# Mutational analysis of a minibinder against NinB

The target was recombination protein NinB from Halomonadaceae.

Target sequence: MSKELLIDVSNSEEIEFAIARAKHAISKGLERAPIQIALRHKQARRTTDQNRLLWAILRDVAEQVEWYGQHLTSEEWKDVFTVSLKRQKVVPGIDGGFIMVGGRTSKMTKQEFSDLVELINAFGNDHGVRWSDPALKAYEQIKEAA

Starting binder sequence: MTEEELRALTERQLILAMLAAELMRDAAELRALIREYRRRFKSRKAEKTLRGFGKGYRELVRKYGARGSRAAARR

Co-folded model of the target and the binder:
Amino acid sequence: MSKELLIDVSNSEEIEFAIARAKHAISKGLERAPIQIALRHKQARRTTDQNRLLWAILRDVAEQVEWYGQHLTSEEWKDVFTVSLKRQKVVPGIDGGFIMVGGRTSKMTKQEFSDLVELINAFGNDHGVRWSDPALKAYEQIKEAA
Amino acid sequence: MTEEELRALTERQLILAMLAAELMRDAAELRALIREYRRRFKSRKAEKTLRGFGKGYRELVRKYGARGSRAAARR
Repeated sequence: MSKELLIDVSNSEEIEFAIARAKHAISKGLERAPIQIALRHKQARRTTDQNRLLWAILRDVAEQVEWYGQHLTSEEWKDVFTVSLKRQKVVPGIDGGFIMVGGRTSKMTKQEFSDLVELINAFGNDHGVRWSDPALKAYEQIKEAA
Repeated sequence: MTEEELRALTERQLILAMLAAELMRDAAELRALIREYRRRFKSRKAEKTLRGFGKGYRELVRKYGARGSRAAARR
């Protein structure tokens, strides 16, 4: 099954790195089949209900899971889960840091969001997380609206 | 990750990356991150952190092998 390569470009400073990455991927892809390049605006936001669900389950994990003495914030858990879900390299950033894949969940596709929620749910269940009433309510709201 | 990329991570980023590597069951990546963390950070807190991730690494290797369960996904 072929996969689409998605390269996010959030500002003009990212253009050169993104083009270099695309150029390499096109070269490799042409070994198998013709390549199509599509440019579209990134899907800009999730629904309010999706945001409520995500942050409710992240909060439950952050409050109940201690990892080798580390107490991570909800935002840190989100970064950990999104990096692990996407399995992408950390690459150098322009401001002297690294660009961590999965840093901004507000720009995720609906499928990526669903995969993230499933990952967090499985992790929490495996580690004895008790899902709070707000998390359960938000989950039901997402299920009913579907 | 290259050595240059590893050296550019902050202490907190290294901790988060180690946890992510453990969740992905990527033993090789976790070992590389642990080695870099040990090289750079020598405090008592860092030693406790290393003991935790060291135990996690050994358990991961025992369950899934030193190559990591996701070796096919690495390039």

All structures and binding effects described here were computed rather than measured.

## Binder helix 2 and its neighbours

Round 1 introduced E5->A + L9->F + L16->I, and predicted binding was essentially unchanged. On binder helix 2, I16 kept the leucine's contacts with target E76 and V80 but lost target L72. Binder F9, in a loop, gained a contact with target F98, while A5 in helix 1 gave up a faint one with target V91 and P92. These small changes may have offset each other, and the starting design remained the incumbent.

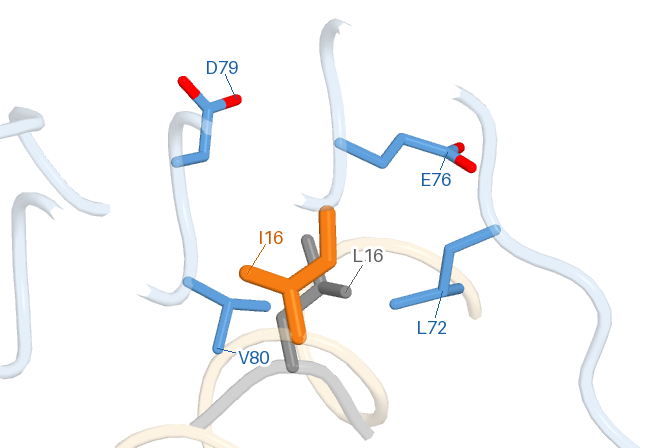
L16->I is shown with target L72, E76, D79 and V80, with the old side chain in gray, the new one in orange and target residues in blue. Here and below, any dashes link polar atoms that lie close in one sampled model; only those that persist from model to model count as bonds in the text.

In round 2, L16->K + L19->W was strongly disfavored by the calculation. Binder K16 formed a salt bridge with target D79 and reached F98, but left L72. Binder W19 added target F123 to the leucine's partners, W67, W77 and V80, while binder F53 lost target W67. The new contacts probably could not repay the cost of placing a charge, a bulky ring or both in a largely nonpolar patch.

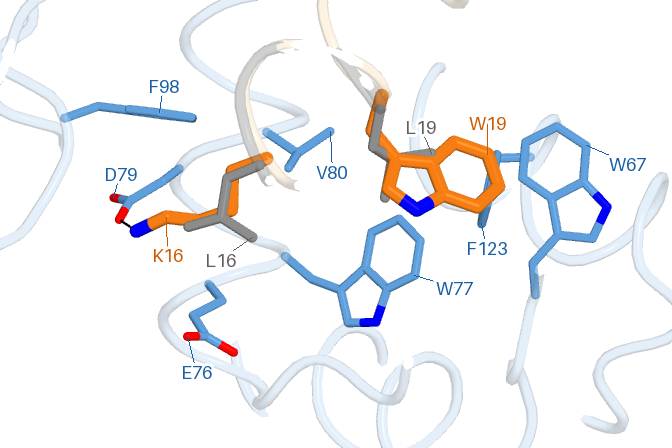
L16->K + L19->W is shown among target W67, E76, W77, D79, V80, F98 and F123.

The round 3 variant, E22->S + G52->D, underperformed the incumbent in silico. Binder E22 had rested against target W67 and Y68 and hydrogen-bonded to the latter, whereas the shorter serine only touched Y68. On binder helix 4, D52 also met that tyrosine. Despite some gains elsewhere, binder L16 and L19 lost target V80 and W77, respectively, and binder T49 lost its hydrogen bond to target Q70. This loosening may explain the result, though it could not be assigned to either mutation.

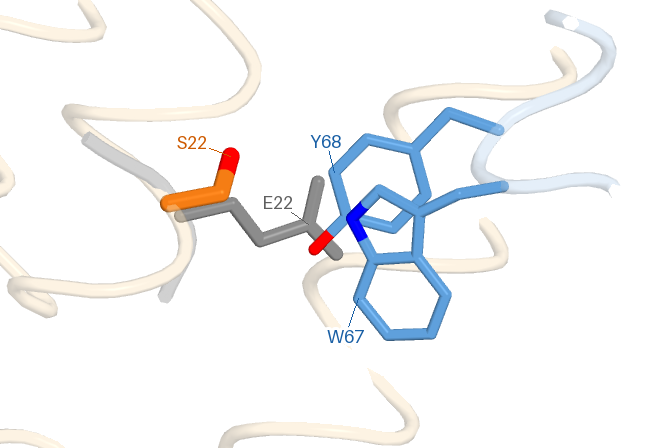
E22->S is shown beside target W67 and Y68.

Round 4 tested L23->K + G52->T, which was predicted to impair binding severely. Binder L23, on helix 2, had sat against target F81 and F123. The variant could not be placed reliably on the target, so its contacts were unknown. Burying a charged amine beside two phenylalanines was a plausible cause, although T52 may have contributed.

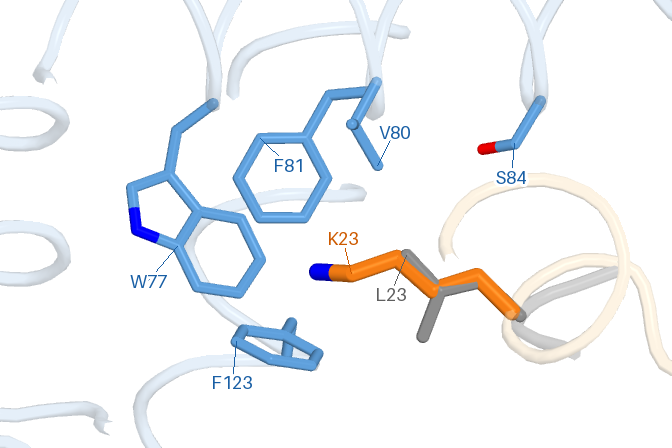
L23->K is overlaid on the earlier design's pose, near target W77, V80, F81, S84 and F123.

With L23->Y + G56->F in round 5, the modelled interface deteriorated sharply, and no dependable binding arrangement emerged. Tyrosine put a larger, partly polar side chain where leucine had met target F81 and F123. Phenylalanine replaced a helix 4 glycine that had grazed target Y68. Either ring may have demanded more room than was available.

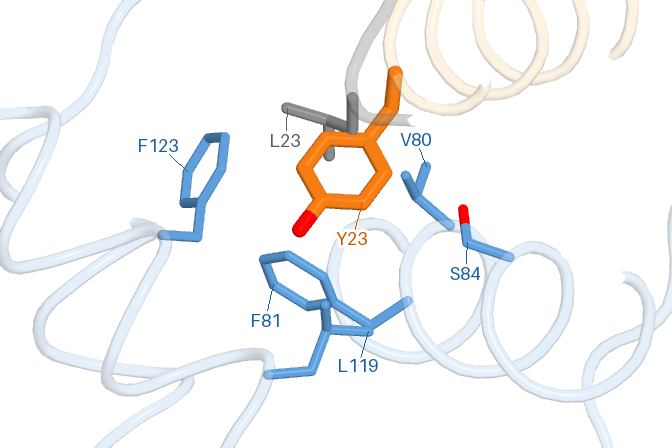
L23->Y is shown with target V80, F81, S84, L119 and F123.

## The target loop around Y68 and the adjoining helices

Round 6 combined L9->V + I15->Q, and predicted binding was reduced. Binder position 9 made no lasting contact with either side chain. On helix 2, I15 had leaned on target Q70, which the glutamine only brushed. The binder also moved, bringing its L14, L16 and A17 against target F98, M100 and V90, respectively. The isoleucine may have helped hold the helix in register with the target loop.

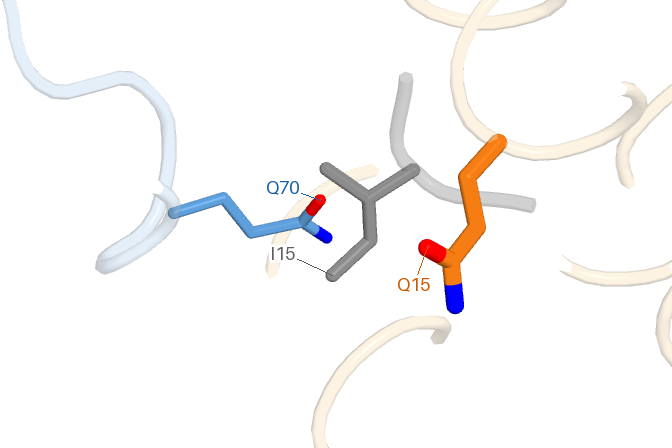
I15->Q is shown next to target Q70.

The mutations of round 7, E22->L + L23->A, were disfavored by the calculation. Binder L22 retained target W67 and Y68 without the hydrogen bond, while the small A23 lost target F81 and F123 and touched W67 instead. The binder settled differently, with both its L16 and L19 leaving target V80. An underfilled site between the phenylalanines was one reasonable explanation.

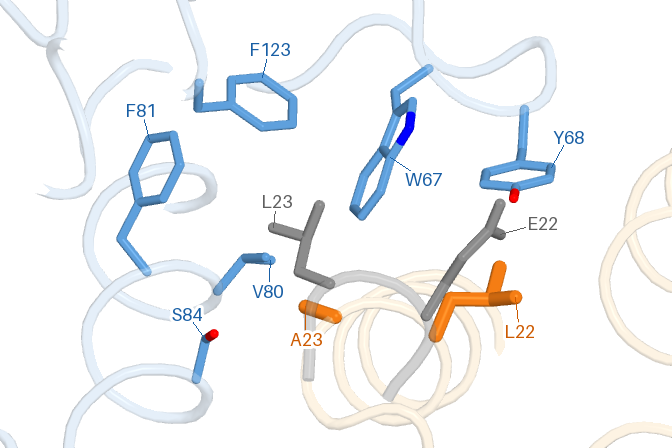
E22->L + L23->A is shown with target W67, Y68, V80, F81, S84 and F123.

In round 8, E4->Y + L19->F + G52->Y underperformed by a wide margin in silico. Binder E4 had made no persistent contact, L19 had nestled among target W67, W77 and V80, and binder G52 had skimmed target Y68. The variant's placement was too uncertain to interpret. Crowding by a ring at position 19 or 52 was possible but unconfirmed.

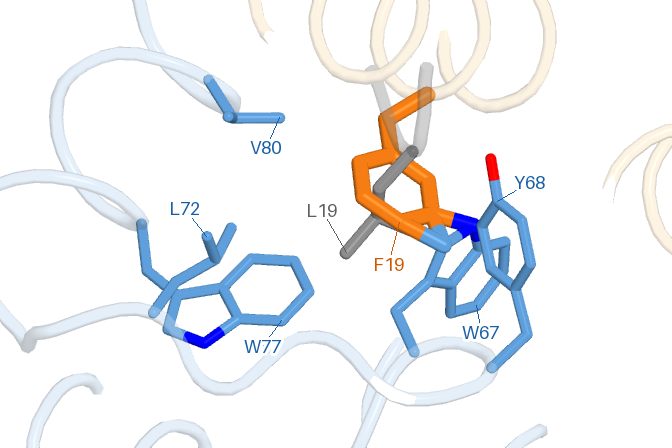
L19->F is shown among target W67, Y68, L72, W77 and V80.

Round 9 made two helix 4 mutations, G52->E + K55->R, and predicted binding was improved. Binder E52 lay against target Y68 more fully than glycine had, and binder R55 came just within reach of the same ring. Binder L19 gained target Y68 and L72 while losing W77, and target W67 exchanged binder F53 for L23. The hydrogen bond from binder T49 to target Q70 disappeared. Better coverage of the tyrosine may have outweighed the losses, and both mutations were carried into the new incumbent.

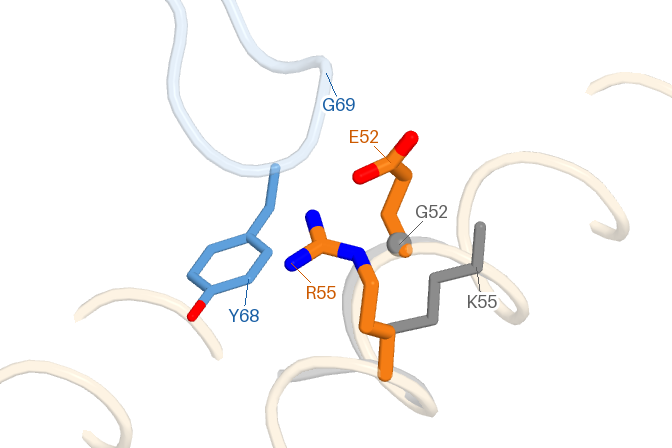
G52->E + K55->R is shown beside target Y68 and G69.

Applied to that design in round 10, I15->V + L19->F + E52->N was predicted to impair binding greatly. The shorter V15 no longer reached target Q70. Binder F19 kept the leucine's partners, target W67, Y68, L72 and V80, and binder N52 stayed on target Y68, adding a backbone hydrogen bond. The contacts did not readily explain so large a decline, although every variant with an aromatic residue at position 19 had fared similarly.

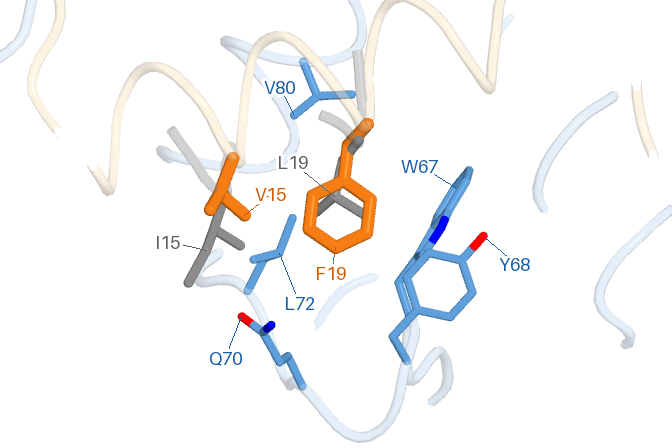
I15->V + L19->F is shown with target W67, Y68, Q70, L72 and V80.

Round 11 tried L23->W + G56->M, which the calculation strongly disfavored. In the incumbent, binder L23 was enclosed by target W67, V80, F81, S84 and F123, and binder G56 lay at the edge of target Y68. No trustworthy complex was obtained for the variant. As in round 5, both positions had been enlarged together, suggesting a steric problem without locating it.

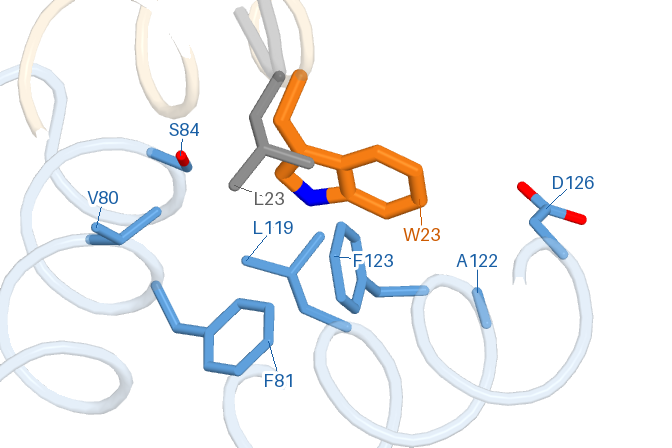
L23->W is shown among target V80, F81, S84, L119, A122, F123 and D126.

The round 12 variant, A17->Y + E22->I + E52->P, outperformed the incumbent in silico. On helix 2, A17 had only grazed target F98, whereas tyrosine spread across target V83, V90 and I99. Binder I22 kept target W67 and Y68 but gave up the hydrogen bond, and binder P52 preserved the contact with target Y68. More nonpolar contact plausibly accounted for the gain, though no mutation was tested alone. All three were retained, alongside R55, in the new incumbent.

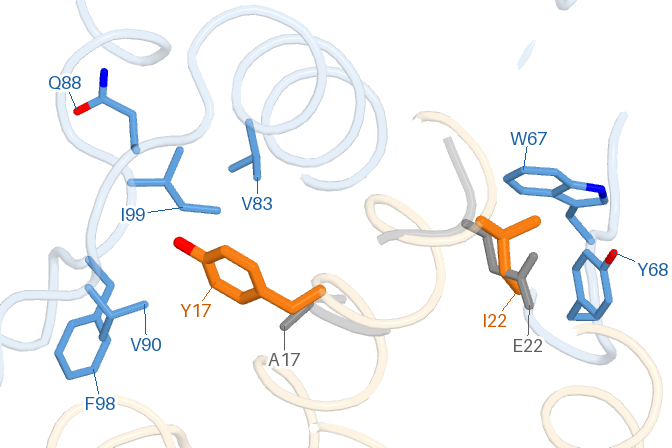
A17->Y + E22->I is shown with target W67, Y68, V83, Q88, V90, F98 and I99.

## The hydrophobic centre and the rim from target R87 to M100

In round 13, Q13->D + L16->R markedly reduced predicted binding. Binder D13 made glancing contact with target I99 and M100, where glutamine had made none consistently. Binder R16 kept target E76 and V80, reached M100 and formed a salt bridge with D79, but lost L72. Binder R70 also approached the like-charged target R87. The parallel with round 2 suggested that an ion pair was a poor substitute for a compact hydrophobic residue at position 16.

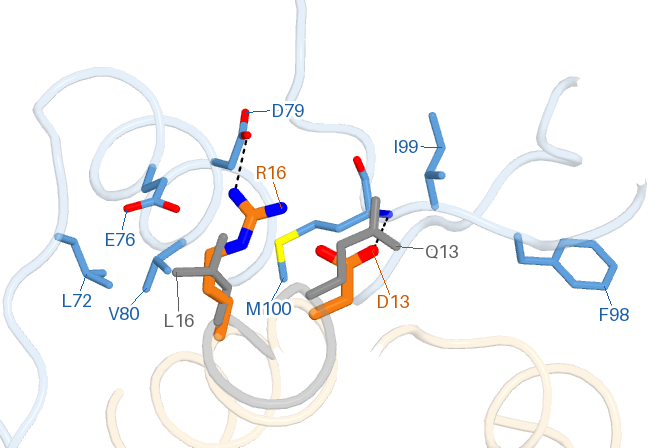
Q13->D + L16->R is shown with target L72, E76, D79, V80, F98, I99 and M100.

Round 14 placed R70->E + R74->N in binder helix 5, and the variant performed on a par with the incumbent in silico. Neither position engaged the target consistently before or after mutation, and binder E70 formed no stable salt bridge with target R87. The mutations were not kept.

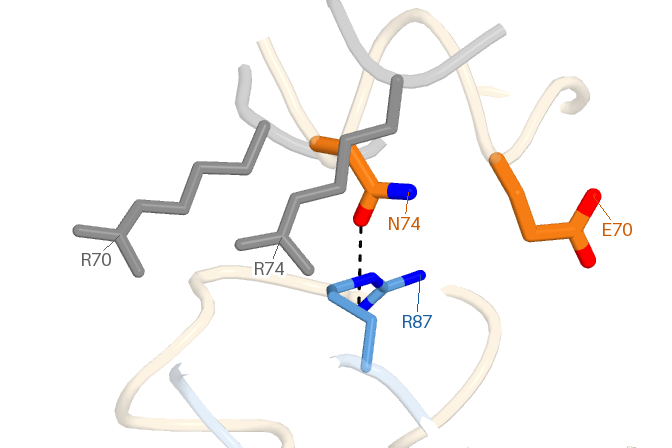
R70->E + R74->N is shown with target R87, with the old binder overlaid on the new pose.

After Y17->H + L23->F + D26->E in round 15, the modelled interface deteriorated. Binder H17 touched target F98 and I99 but no longer V83 or V90. Binder F23 traded target F81 for L119, while loop residue E26 kept the aspartate's salt bridge with target R87. The binder was displaced, and its L19 and A20 lost target V80 and V83, respectively. The larger ring at 23, the smaller one at 17, or both may have unseated helix 2.

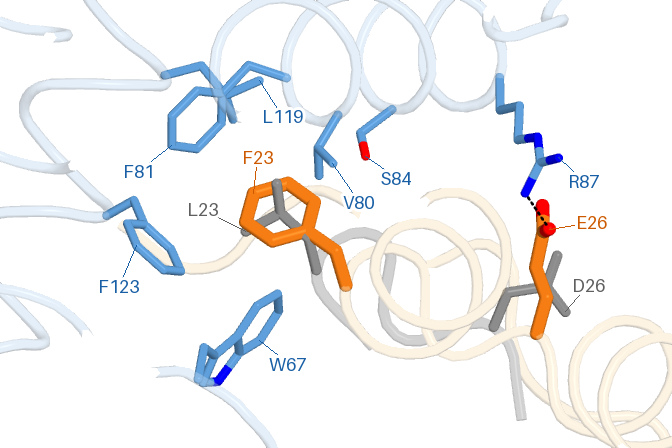
L23->F + D26->E is shown with target W67, V80, F81, S84, R87, L119 and F123.

Round 16 tested E5->D + E29->R, which the calculation neither favored nor disfavored. Binder position 5 moved its marginal contact from target V90 to P92. On binder helix 3, R29 lost the salt bridge that glutamate had made with target R87. That ion pair apparently contributed little, perhaps because such pairs compete with water at an interface's edge. The incumbent stayed in place.

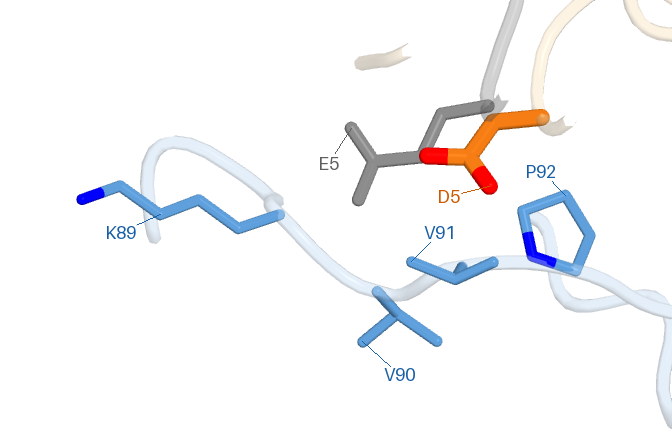
E5->D is shown near target K89, V90, V91 and P92.

In round 17, Y17->A + M24->Q left predicted binding about the same, and the incumbent was retained. Alanine surrendered the tyrosine's contacts with target V83, V90 and I99. Binder M24 had rested on target S84 and R87; glutamine kept the S84 contact and made backbone-mediated hydrogen bonds with target V83 and R87. Either these bonds compensated for the missing ring, or the tyrosine mattered less than its contacts implied.

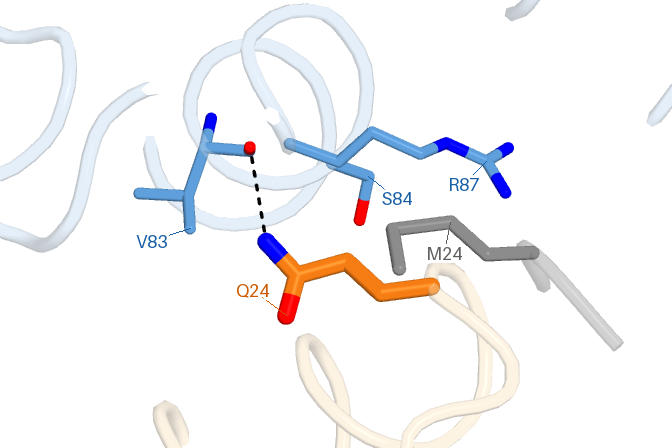
M24->Q is shown beside target V83, S84 and R87.

Round 18 paired E5->D + L23->K and was predicted to impair binding. Binder D5 lay against target P92, replacing a faint contact with V90. Binder K23 kept target W67, S84 and F123 but lost F81. Because E5->D had been part of a neutral variant in round 16, the lysine was the likelier cause, presumably through the cost of removing water from its charge among aromatic rings.

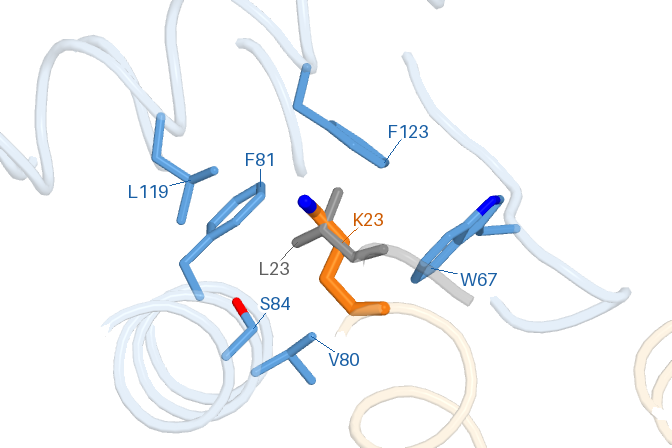
L23->K is shown among target W67, V80, F81, S84, L119 and F123.

## The interface as a whole

The best design was the round 12 variant, which differed from the start by A17->Y + E22->I + G52->P + K55->R. It far outperformed the starting design in silico, and its interface was predicted with confidence.

Final binder sequence: MTEEELRALTERQLILYMLAAILMRDAAELRALIREYRRRFKSRKAEKTLRPFGRGYRELVRKYGARGSRAAARR

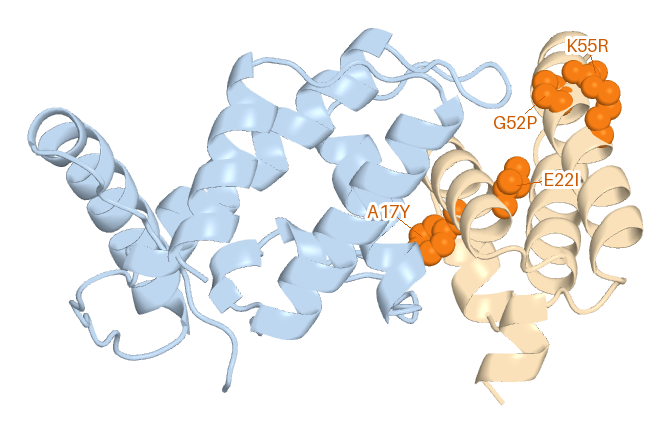
The final complex is shown with the target in pale blue, the binder in pale orange and the side chains that differ from the start as orange spheres.

The predictions favored a binder whose helix 2 presented medium-sized aliphatic side chains to the target's hydrophobic surface. Binder L16 met target L72, E76 and V80; binder L19 lay between target V80 and the loop spanning W67 to L72; and binder L23 filled the site lined by target W67, F81, S84 and F123. Isoleucine appeared tolerable at 16. Variants with a positive charge at 16 or 23, an aromatic ring at 19 or 23, or alanine at 23 were all disfavored, although each carried other mutations too.

Around this centre, the favored designs kept binder I15 against target Q70 and the small binder A20 against target V83. Binder R12, which was never mutated, supplied hydrogen bonds to target Q70 and the H71 backbone and a salt bridge to E76. The best combination covered target Y68 with binder I22 and P52, and set binder Y17 against target V83, V90 and I99. Alanine at 17 together with glutamine at 24 served about equally well.

Bulky replacements for binder G56 appeared only in strongly disfavored variants that also enlarged L23, so glycine remained the safer choice there. Charge changes at binder positions 29, 70 and 74 made little predicted difference. Overall, the calculations favored close nonpolar packing at the centre over new salt bridges or added bulk.